The target is a bacterial anti-sigma factor antagonist: MEVTTENENGTLIARAGGRIDGTNAAEFENAMQTAIGGTEGAVVLDCEELSYISSAGLRAILRIAKDLNRRAVKFVLCSLSDPIREVFQISGFDKIINIHANRSGAVSAVAS

The starting binder is a nanobody, numbered sequentially: EVQLVESGGGLVQAGGSLRLSCVASGITISNNLMAWYRQPPGNERDWVATITDGFTFYADSVKGRFTVSRDNAKNTLYLQMNSLEPEDTATYYCWDMKHNIWGQGTLVTVSS

The two are predicted to dock like this:
């Protein structure tokens, strides 16, 4: 599991790749929090390279979303593969976090 | 043997309350991401509520009326349903993400 970051016009783009499960969800959350730091711009989590996510991974994302919401920082996801989208749908997760089909749509949605 | 068994369904008048139970056996459900779904007669299953460690969230149609909870000592998931309406009539299922298993369901009928 790897997290890489870039900045696009004040928006932080974090890309998560591989598997997020009980063995590495804490590592994923820590990498995200380090990348986010004290950012005041929006955050996009790009899931194009994400192949698997467990309940521990979903909980890590929820914790990140809660922290960013507390700081009034927009947080959205994008580029879920069909298998990952099904996990988000069956868990009800897609009803509480904004998810976009691709990165350009996500960046546009959070741009002020 | 691994299974989820729902109970607590029945006939109730509109405005009434019921508490559903989902007892797990053969697995431990503490900290698992679990959900309640319902299937109205002749329709597809609809997401109702999800619980994880530290988070609960609900479909808009039940928010404020339904509460999901878990008793780890009894290995049991609950759904408290208040202010029931005829449109809440459905077979209610619990689901466990980790093992991808469903219960057999318990029927709730809300009469007008």
């Amino acid at each position: 599991m790897e997290v890489t970051t870039e900045n696009e016009n004040g928006t932080l783009i974090a890309r998560a790749g591989g598997r997020i499960d009980g063995t590495n969800a804490a590592e994923f959350e820590n990498a995200m929090q380090t990348a986010i730091g004290g950012t005041e711009g929006a955050v996009v989590l790009d899931c194009e390279e994400l192949s698997y996510i467990s309940s521990a991974g979903l909980r890590a994302i929820l914790r990140i979303a809660k922290d960013l919401n507390r700081r009034a920082v927009k947080f959205v996801l994008c580029s879920l593969s069909d298998p990952i989208r099904e996990v988000f749908q069956i868990s009800g997760f897609d009803k509480i976090i904004n998810i976009h089909a691709n990165r350009s749509g996500a960046v546009s949605a959070v741009a002020s | 043997e691994v299974q989820l068994v729902e109970s607590g369904g029945g006939l109730v008048q509109a405005g009434g309350s019921l508490r559903l139970s989902c007892v797990a056996s053969g697995i431990t459900i503490s900290n698992n991401l679990m959900a309640w779904y319902r299937q109205p007669p002749g329709n597809e299953r609809d997401w109702v509520a999800t619980i994880t460690d530290g988070f609960t969230f609900y479909a808009d149609s039940v928010k404020g009326r339904f509460t999901v909870s878990r008793d780890n000592a009894k290995n049991t998931l609950y759904l408290q349903m208040n202010s029931l309406e005829p449109e809440d009539t459905a077979t209610y299922y619990c689901w466990d993400m980790k093992h991808n298993i469903w219960g057999q369901g318990t029927l709730v009928t809300v009469s007008s």

All structures and binding outcomes here are computed predictions, and none comes from an assay.

## Candidate 1

The starting binder is the first template. Its Asn31 grazes target Arg59, Asp53 rests against that arginine, and Phe57 covers target Gly92, Phe93 and Ile96. How would p.Asn31Met, p.Asp53Gln and p.Phe57Ser alter engagement with the target?

They greatly weaken predicted engagement, and no reliable complex emerges. Serine may be too small and polar for the hydrophobic patch, though the changes are not tested separately.

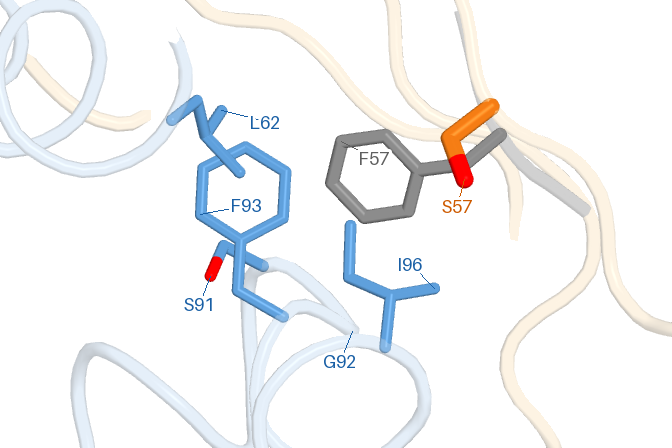
The site of p.Phe57Ser near target Gly92, Phe93 and Ile96, with the old side chain gray, the new one orange and target residues blue. Throughout, dashed lines are the polar contacts of just the one model drawn; only those that persist from model to model count as bonds in the text.

## Candidate 2

Binder Ala35, in CDR1, makes no lasting target contact. I need a binder at least as good as the template: does p.Ala35Lys clear that bar?

No, it is predicted to fall far short, with no convincing placement on the target. There may be no room here for a long, charged side chain.

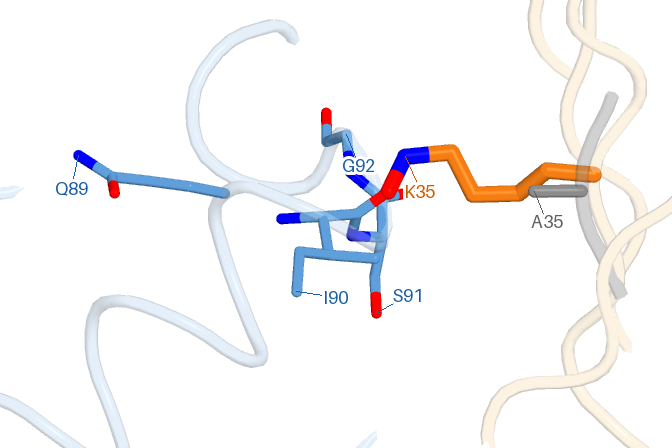
The site of p.Ala35Lys near target Gln89, Ile90, Ser91 and Gly92.

## Candidate 3

Binder Phe55 lies against target Leu62, Arg63 and Lys66, Phe57 against Gly92, Phe93 and Ile96, and Met97 against Ser54, Ser55 and Leu58. Is the binder improved by p.Phe55Tyr, p.Phe57Leu and p.Met97Phe?

It appears not; predicted binding worsens sharply. The model cannot settle on a complex. One possibility is that a rigid ring fits poorly where flexible methionine sat.

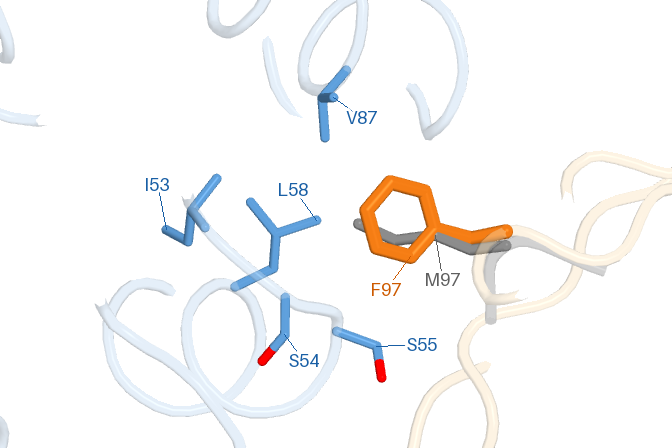
The site of p.Met97Phe near target Ser54, Ser55, Leu58 and Val87.

## Candidate 4

In the binder's CDR2, Thr52 skims target Arg59 and Leu62, Asp53 meets Arg59, and Phe55 meets Leu62, Arg63 and Lys66. How would p.Thr52Val, p.Asp53Phe and p.Phe55Tyr affect engagement?

They strengthen predicted engagement, and this becomes the template. Val52 reaches target Ser55, Phe53 covers Ser55, Ala56 and Arg59, and Tyr55 adds Arg59. Binder Leu33 also gains a backbone hydrogen bond to target Ser55, and Met97 reaches Val87. Together the changes probably bury more of the helix.

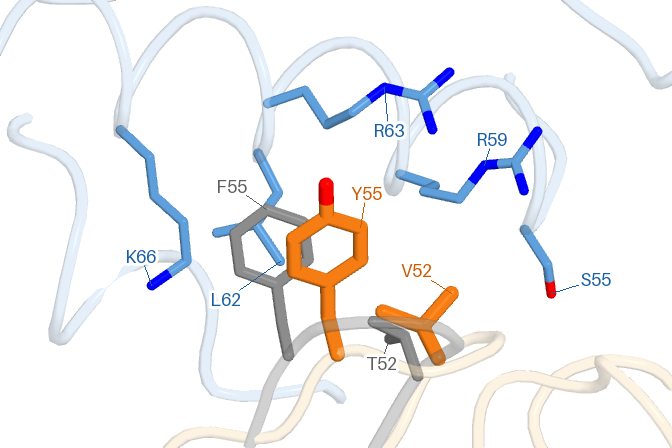
The sites of p.Phe55Tyr and p.Thr52Val near target Ser55, Arg59, Leu62, Arg63 and Lys66.

## Candidate 5

Binder Gly54, also in CDR2, has no stable target contact. Does p.Gly54Glu at least match the template?

Yes, it is predicted to surpass it by far, and it becomes the template. Glu54 forms salt bridges with target Arg59 and Arg63. This change stands alone, so the gain is its own, probably from placing negative charge beside a positive helix face.

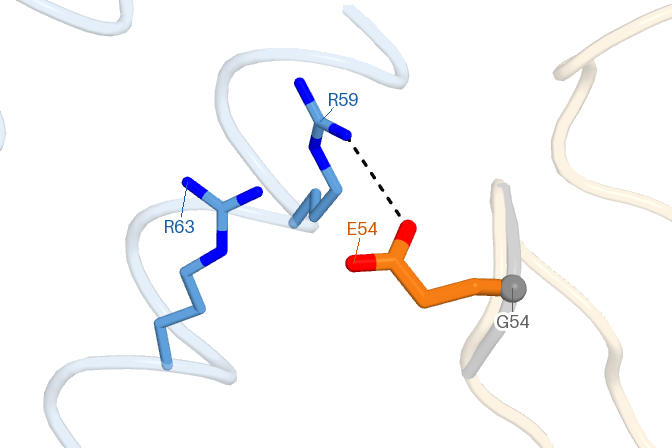
The site of p.Gly54Glu near target Arg59 and Arg63.

## Candidate 6

Binder Phe53 covers target Ser55, Ala56 and Arg59, Phe57 covers Gly92, Phe93 and Ile96, and Met97 touches Ser54, Ser55, Leu58 and Val87. Do p.Phe53Asp, p.Phe57Lys and p.Met97Leu improve the binder?

It appears not; predicted binding is much worse, and no dependable complex forms. Lysine's charge is a plausible misfit on the hydrophobic patch, but the other changes may contribute.

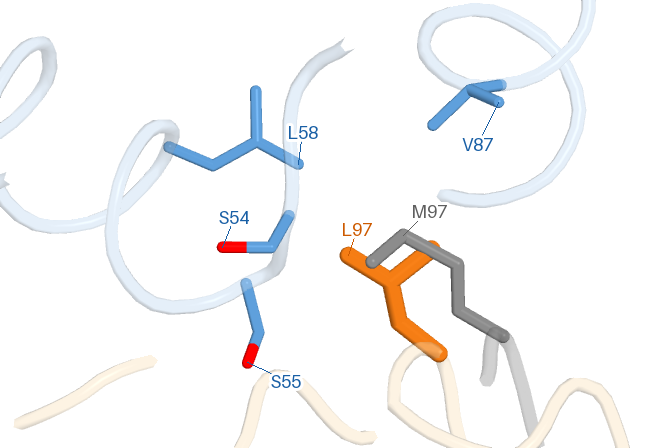
The site of p.Met97Leu near target Ser54, Ser55, Leu58 and Val87.

## Candidate 7

Binder Asn32 brushes target Ser55, Phe57 sits on Gly92, Phe93 and Ile96, and Lys98 in CDR3 has no steady partner. How would p.Asn32His, p.Phe57Leu and p.Lys98Glu affect engagement?

They strengthen it in the prediction, giving a new template. Glu98 hydrogen-bonds to target Tyr52 and to Ser55, including its backbone. Leu57 trades target Gly92 for Leu62, while His32 still only brushes Ser55. Binder Trp47 gains a hydrogen bond to the target's Ser91 backbone. The added bonds may explain the gain, though no change is isolated.

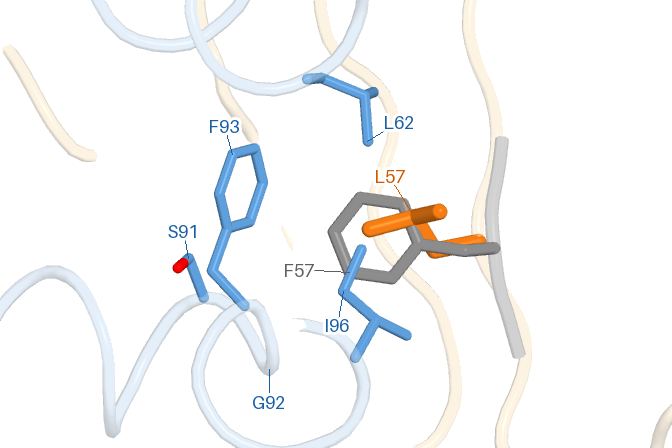
The site of p.Phe57Leu near target Leu62, Gly92, Phe93 and Ile96.

## Candidate 8

Binder Val52 contacts target Ser55 and Arg59, Phe53 contacts both plus Ala56, and Tyr55 spans Arg59, Leu62, Arg63 and Lys66. I need to equal the template: do p.Val52Ala, p.Phe53Leu and p.Tyr55Val clear that bar?

No, the prediction falls far short. Ala52 hardly reaches the target, Leu53 keeps only Arg59, and Val55 only Leu62. The smaller side chains probably leave too much helix uncovered.

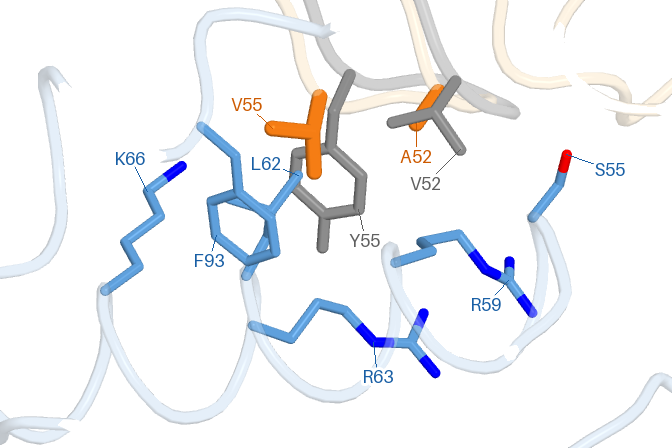
The sites of p.Tyr55Val and p.Val52Ala near target Ser55, Arg59, Leu62, Arg63 and Lys66.

## Candidate 9

Binder His32, in CDR1, makes only glancing contact with target Ser55. Is the binder improved by p.His32Tyr?

It appears not; predicted binding worsens. Tyr32 makes the same light contact, so the effect may be indirect. Binder Glu98 loses its bond to target Tyr52 and Val52 leaves Arg59, although Tyr55 gains a hydrogen bond to Arg63.

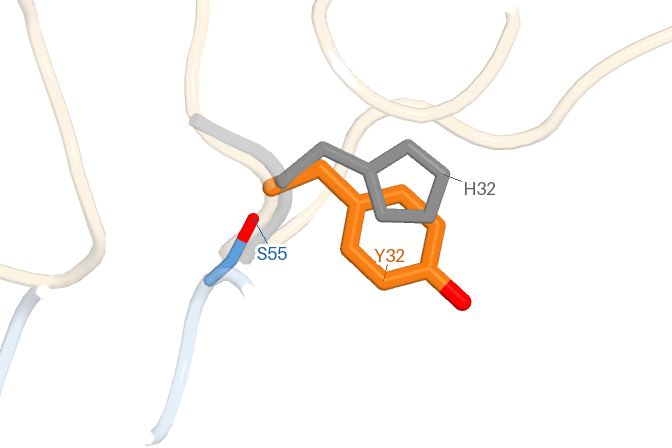
The site of p.His32Tyr near target Ser55.

## Candidate 10

Binder Phe53 rests on target Ser55, Ala56 and Arg59, Leu57 on Leu62, Phe93 and Ile96, and Met97 on Ser54, Ser55, Leu58 and Val87. What would p.Phe53Asp, p.Leu57Phe and p.Met97Leu do to engagement?

They weaken predicted engagement. Asp53 gains a salt bridge to target Arg59 but leaves Ser55 and Ala56, Phe57 swaps Leu62 for Gly92, and Leu97 retains only Val87. Binder Trp47 also loses target Ser91. The lost packing apparently outweighs the new charge pair.

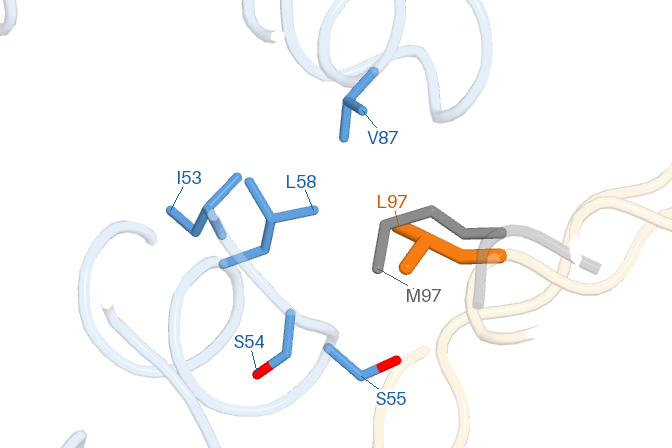
The site of p.Met97Leu near target Ser54, Ser55, Leu58 and Val87.

## Candidate 11

Binder Phe53, Glu54 and Tyr55 line the target helix from Ser55 to Lys66, with Glu54 salt-bridged to Arg59. Does a candidate with p.Phe53Asp, p.Glu54Leu and p.Tyr55Phe hold the template's level?

No, it is predicted to fall far below. Asp53 pairs with target Arg59, but Leu54 finds no partner and Phe55 loses Lys66. An acid at 53 seems unable to replace a ring there and glutamate next door.

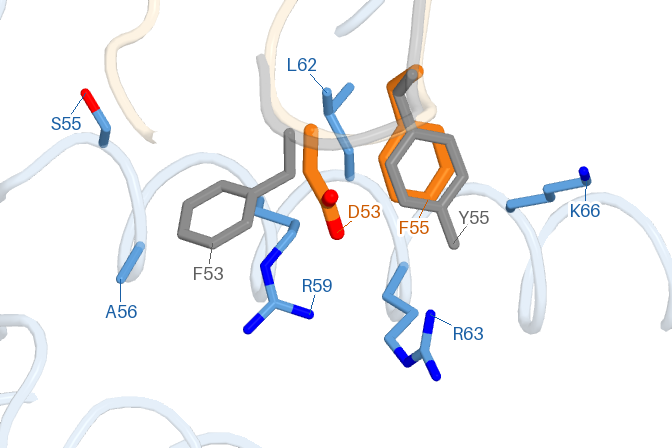
The sites of p.Tyr55Phe and p.Phe53Asp near target Ser55, Ala56, Arg59, Leu62, Arg63 and Lys66.

## Candidate 12

Binder Leu33 nestles against target Leu58, Ser91 and Phe93, and its backbone bonds to Ser55. Does p.Leu33His improve the binder?

It appears not; predicted binding drops steeply. His33 keeps those contacts and even adds a hydrogen bond to target Ser91. Contacts alone do not explain the loss, but burying a polar ring among hydrophobic residues may be costly.

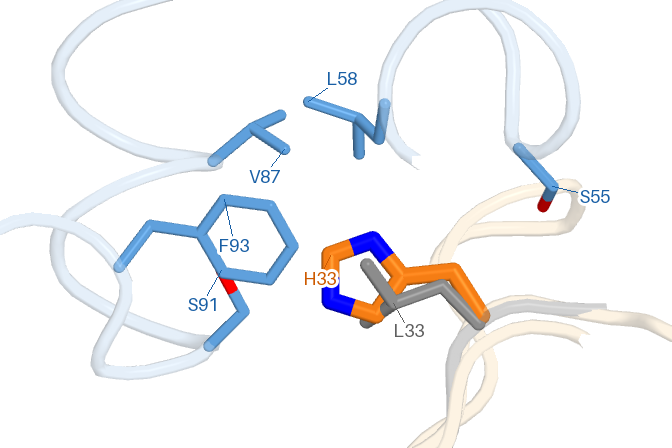
The site of p.Leu33His near target Ser55, Leu58, Ser91 and Phe93.

## Candidate 13

Binder Phe53 lies over target Ser55, Ala56 and Arg59. How would p.Phe53Tyr alter engagement?

It leaves predicted engagement about the same, and the template stays. Tyr53 touches the same residues, suggesting that the ring does the work and the hydroxyl adds little.

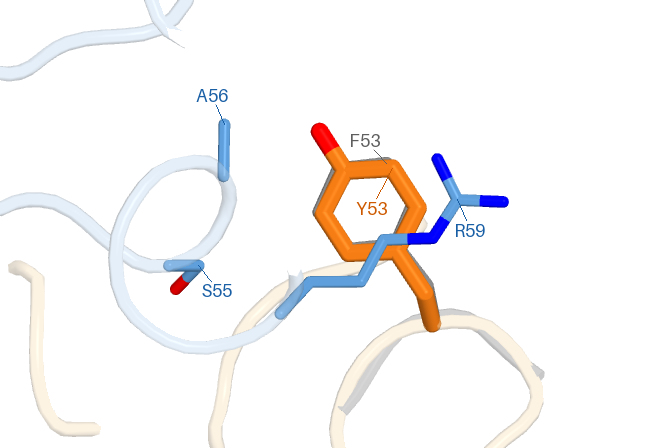
The site of p.Phe53Tyr near target Ser55, Ala56 and Arg59.

## Candidate 14

Binder Glu54 pairs with target Arg59, Tyr55 stretches from Arg59 to Lys66, and Leu57 meets Leu62, Phe93 and Ile96. I need the template's level or better: do p.Glu54Met, p.Tyr55Ser and p.Leu57Phe deliver it?

No, they fall far short in the prediction. Neither Met54 nor Ser55 of the binder holds a contact, while Phe57 keeps leucine's partners. Losing both the salt bridge and the ring on the helix is the likely cause.

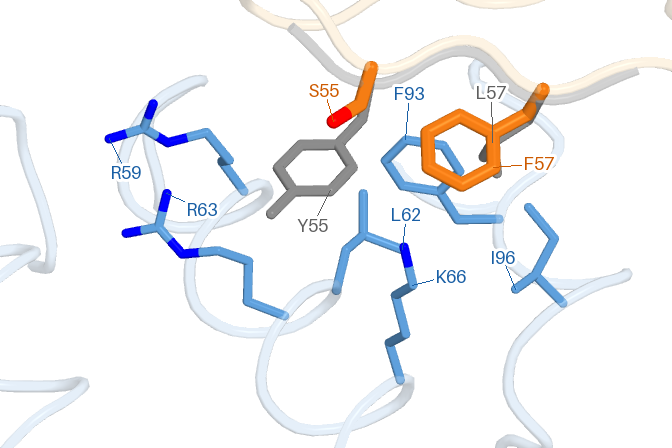
The sites of p.Leu57Phe and p.Tyr55Ser near target Arg59, Leu62, Arg63, Lys66, Phe93 and Ile96.

## Candidate 15

Binder Asn31 grazes target Ser55, Thr50 hydrogen-bonds to the Ser91 backbone, and Glu98 bonds to Tyr52 and Ser55. Is the binder improved by p.Asn31Val, p.Thr50Val and p.Glu98Asn?

It appears not; predicted binding is far worse. Val50 touches target Ser91 and Phe93 but has no hydroxyl to bond with, and Asn98, like Val31, only skims Ser55. The missing hydrogen bonds probably account for the decline.

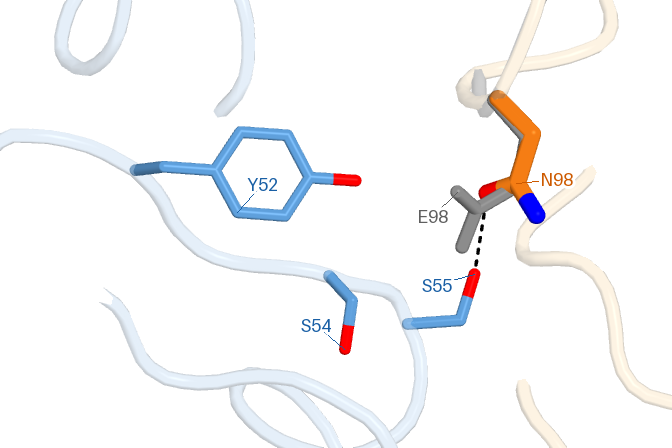
The site of p.Glu98Asn near target Tyr52, Ser54 and Ser55.

## Candidate 16

Binder Phe53 contacts target Ser55, Ala56 and Arg59, Leu57 contacts Leu62, Phe93 and Ile96, and Trp95 in CDR3 contacts Ile90 and Ser91. How would p.Phe53Leu, p.Leu57Tyr and p.Trp95Met affect engagement?

They severely weaken predicted engagement, leaving no trustworthy complex to inspect. Removing rings at 53 and 95 may cost packing, and a hydroxyl at 57 may suit its nonpolar surroundings poorly.

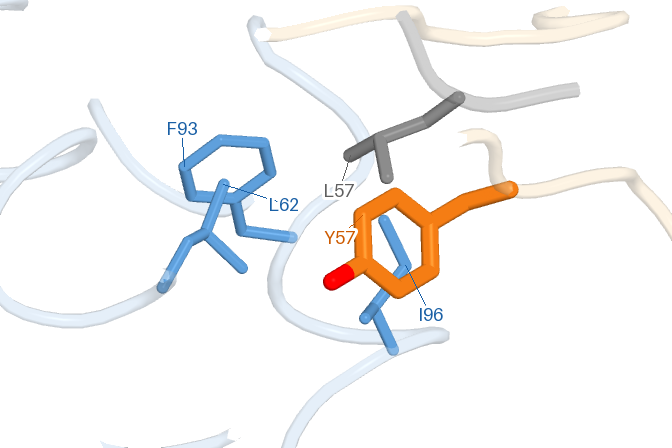
The site of p.Leu57Tyr near target Leu62, Phe93 and Ile96.

## Candidate 17

Binder Phe53 sits on target Ser55, Ala56 and Arg59, and Leu57 on Leu62, Phe93 and Ile96, while His99 has no regular contact. Do p.Phe53Asp, p.Leu57Met and p.His99Tyr at least equal the template?

No, they are predicted to fall short. Asp53 again trades broad packing for a salt bridge to target Arg59, Met57 loses Leu62, and Tyr99 finds no partner. Binder Trp47 and Glu98 lose their bonds to target Ser91 and Tyr52, respectively, suggesting a looser fit overall.

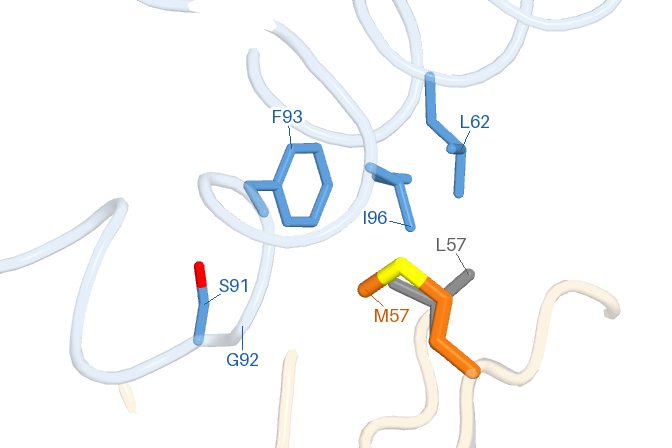
The site of p.Leu57Met near target Leu62, Phe93 and Ile96.

## Candidate 18

Binder Leu33 fits against target Leu58, Ser91 and Phe93, Thr50 bonds to the Ser91 backbone, and Phe53 covers Ser55, Ala56 and Arg59. Do p.Leu33Arg, p.Thr50Ser and p.Phe53Val improve the binder?

It appears not; predicted binding worsens greatly, and the binder's placement becomes uncertain. Arginine at 33 is a likely contributor, since histidine alone already suits that hydrophobic site badly.

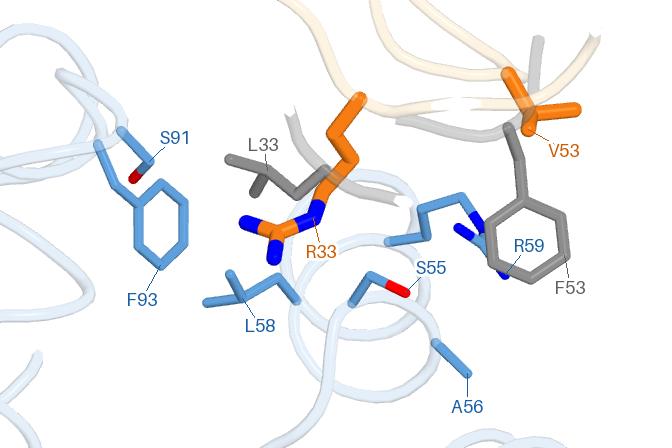
The sites of p.Leu33Arg and p.Phe53Val near target Ser55, Ala56, Leu58, Arg59, Ser91 and Phe93.

## Candidate 19

Binder Leu57 touches target Leu62, Phe93 and Ile96. How would p.Leu57Ile alter engagement?

Predicted engagement is essentially unchanged, and the template stays. Ile57 keeps the same partners, so either branched side chain seems to fit. Binder Glu98 loses its bond to target Tyr52 at no evident cost, suggesting that this bond is dispensable.

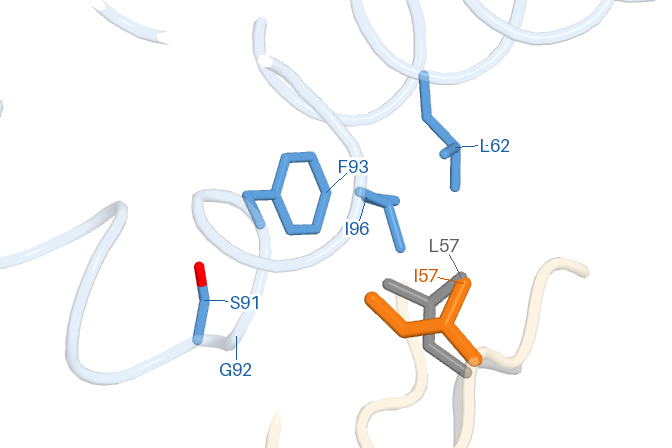
The site of p.Leu57Ile near target Leu62, Phe93 and Ile96.

## What the predictions favor

The best design is candidate 7, which also carries the changes of candidates 4 and 5 and is predicted to bind far better than the starting binder: EVQLVESGGGLVQAGGSLRLSCVASGITISNHLMAWYRQPPGNERDWVATIVFEYTLYADSVKGRFTVSRDNAKNTLYLQMNSLEPEDTATYYCWDMEHNIWGQGTLVTVSS

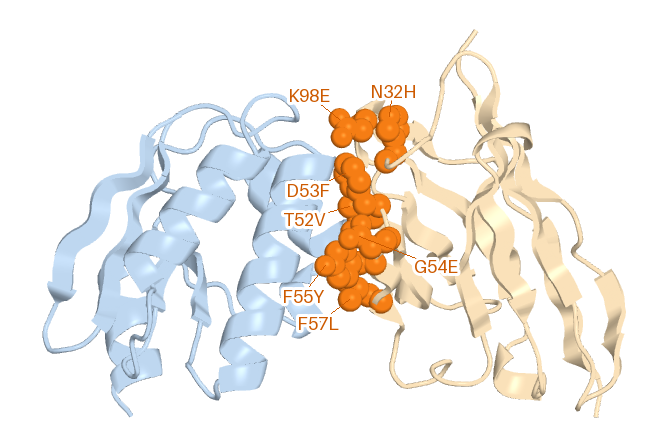
The final complex, with the target pale blue, the binder pale orange and side chains that differ from the start as orange spheres.

Along the target helix from Ser55 to Lys66, the predictions favor binder Val52, phenylalanine or tyrosine at 53, glutamate at 54 and tyrosine at 55. Glu54, facing target Arg59, is the clearest single gain. Against target Leu58, Leu62, Val87, Phe93 and Ile96, they favor nonpolar side chains: binder Leu33, Met97, and leucine or isoleucine at 57.

Binder Tyr37, Trp47 and Thr50 hydrogen-bond to the target backbone at Ile90 and Ser91, Trp95 and Trp102 cover Ile90, and Glu98 bonds to Ser55. Support for these is less direct, since none is changed alone.

The predictions disfavor histidine at binder position 33, lysine at 35 and tyrosine at 32. Combinations that shrink the CDR2 rings, remove Glu54, replace Met97 or put polar residues at 57 also fare poorly. A new hydrogen bond or salt bridge appears to be a poor trade when it buries a polar group or gives up close packing.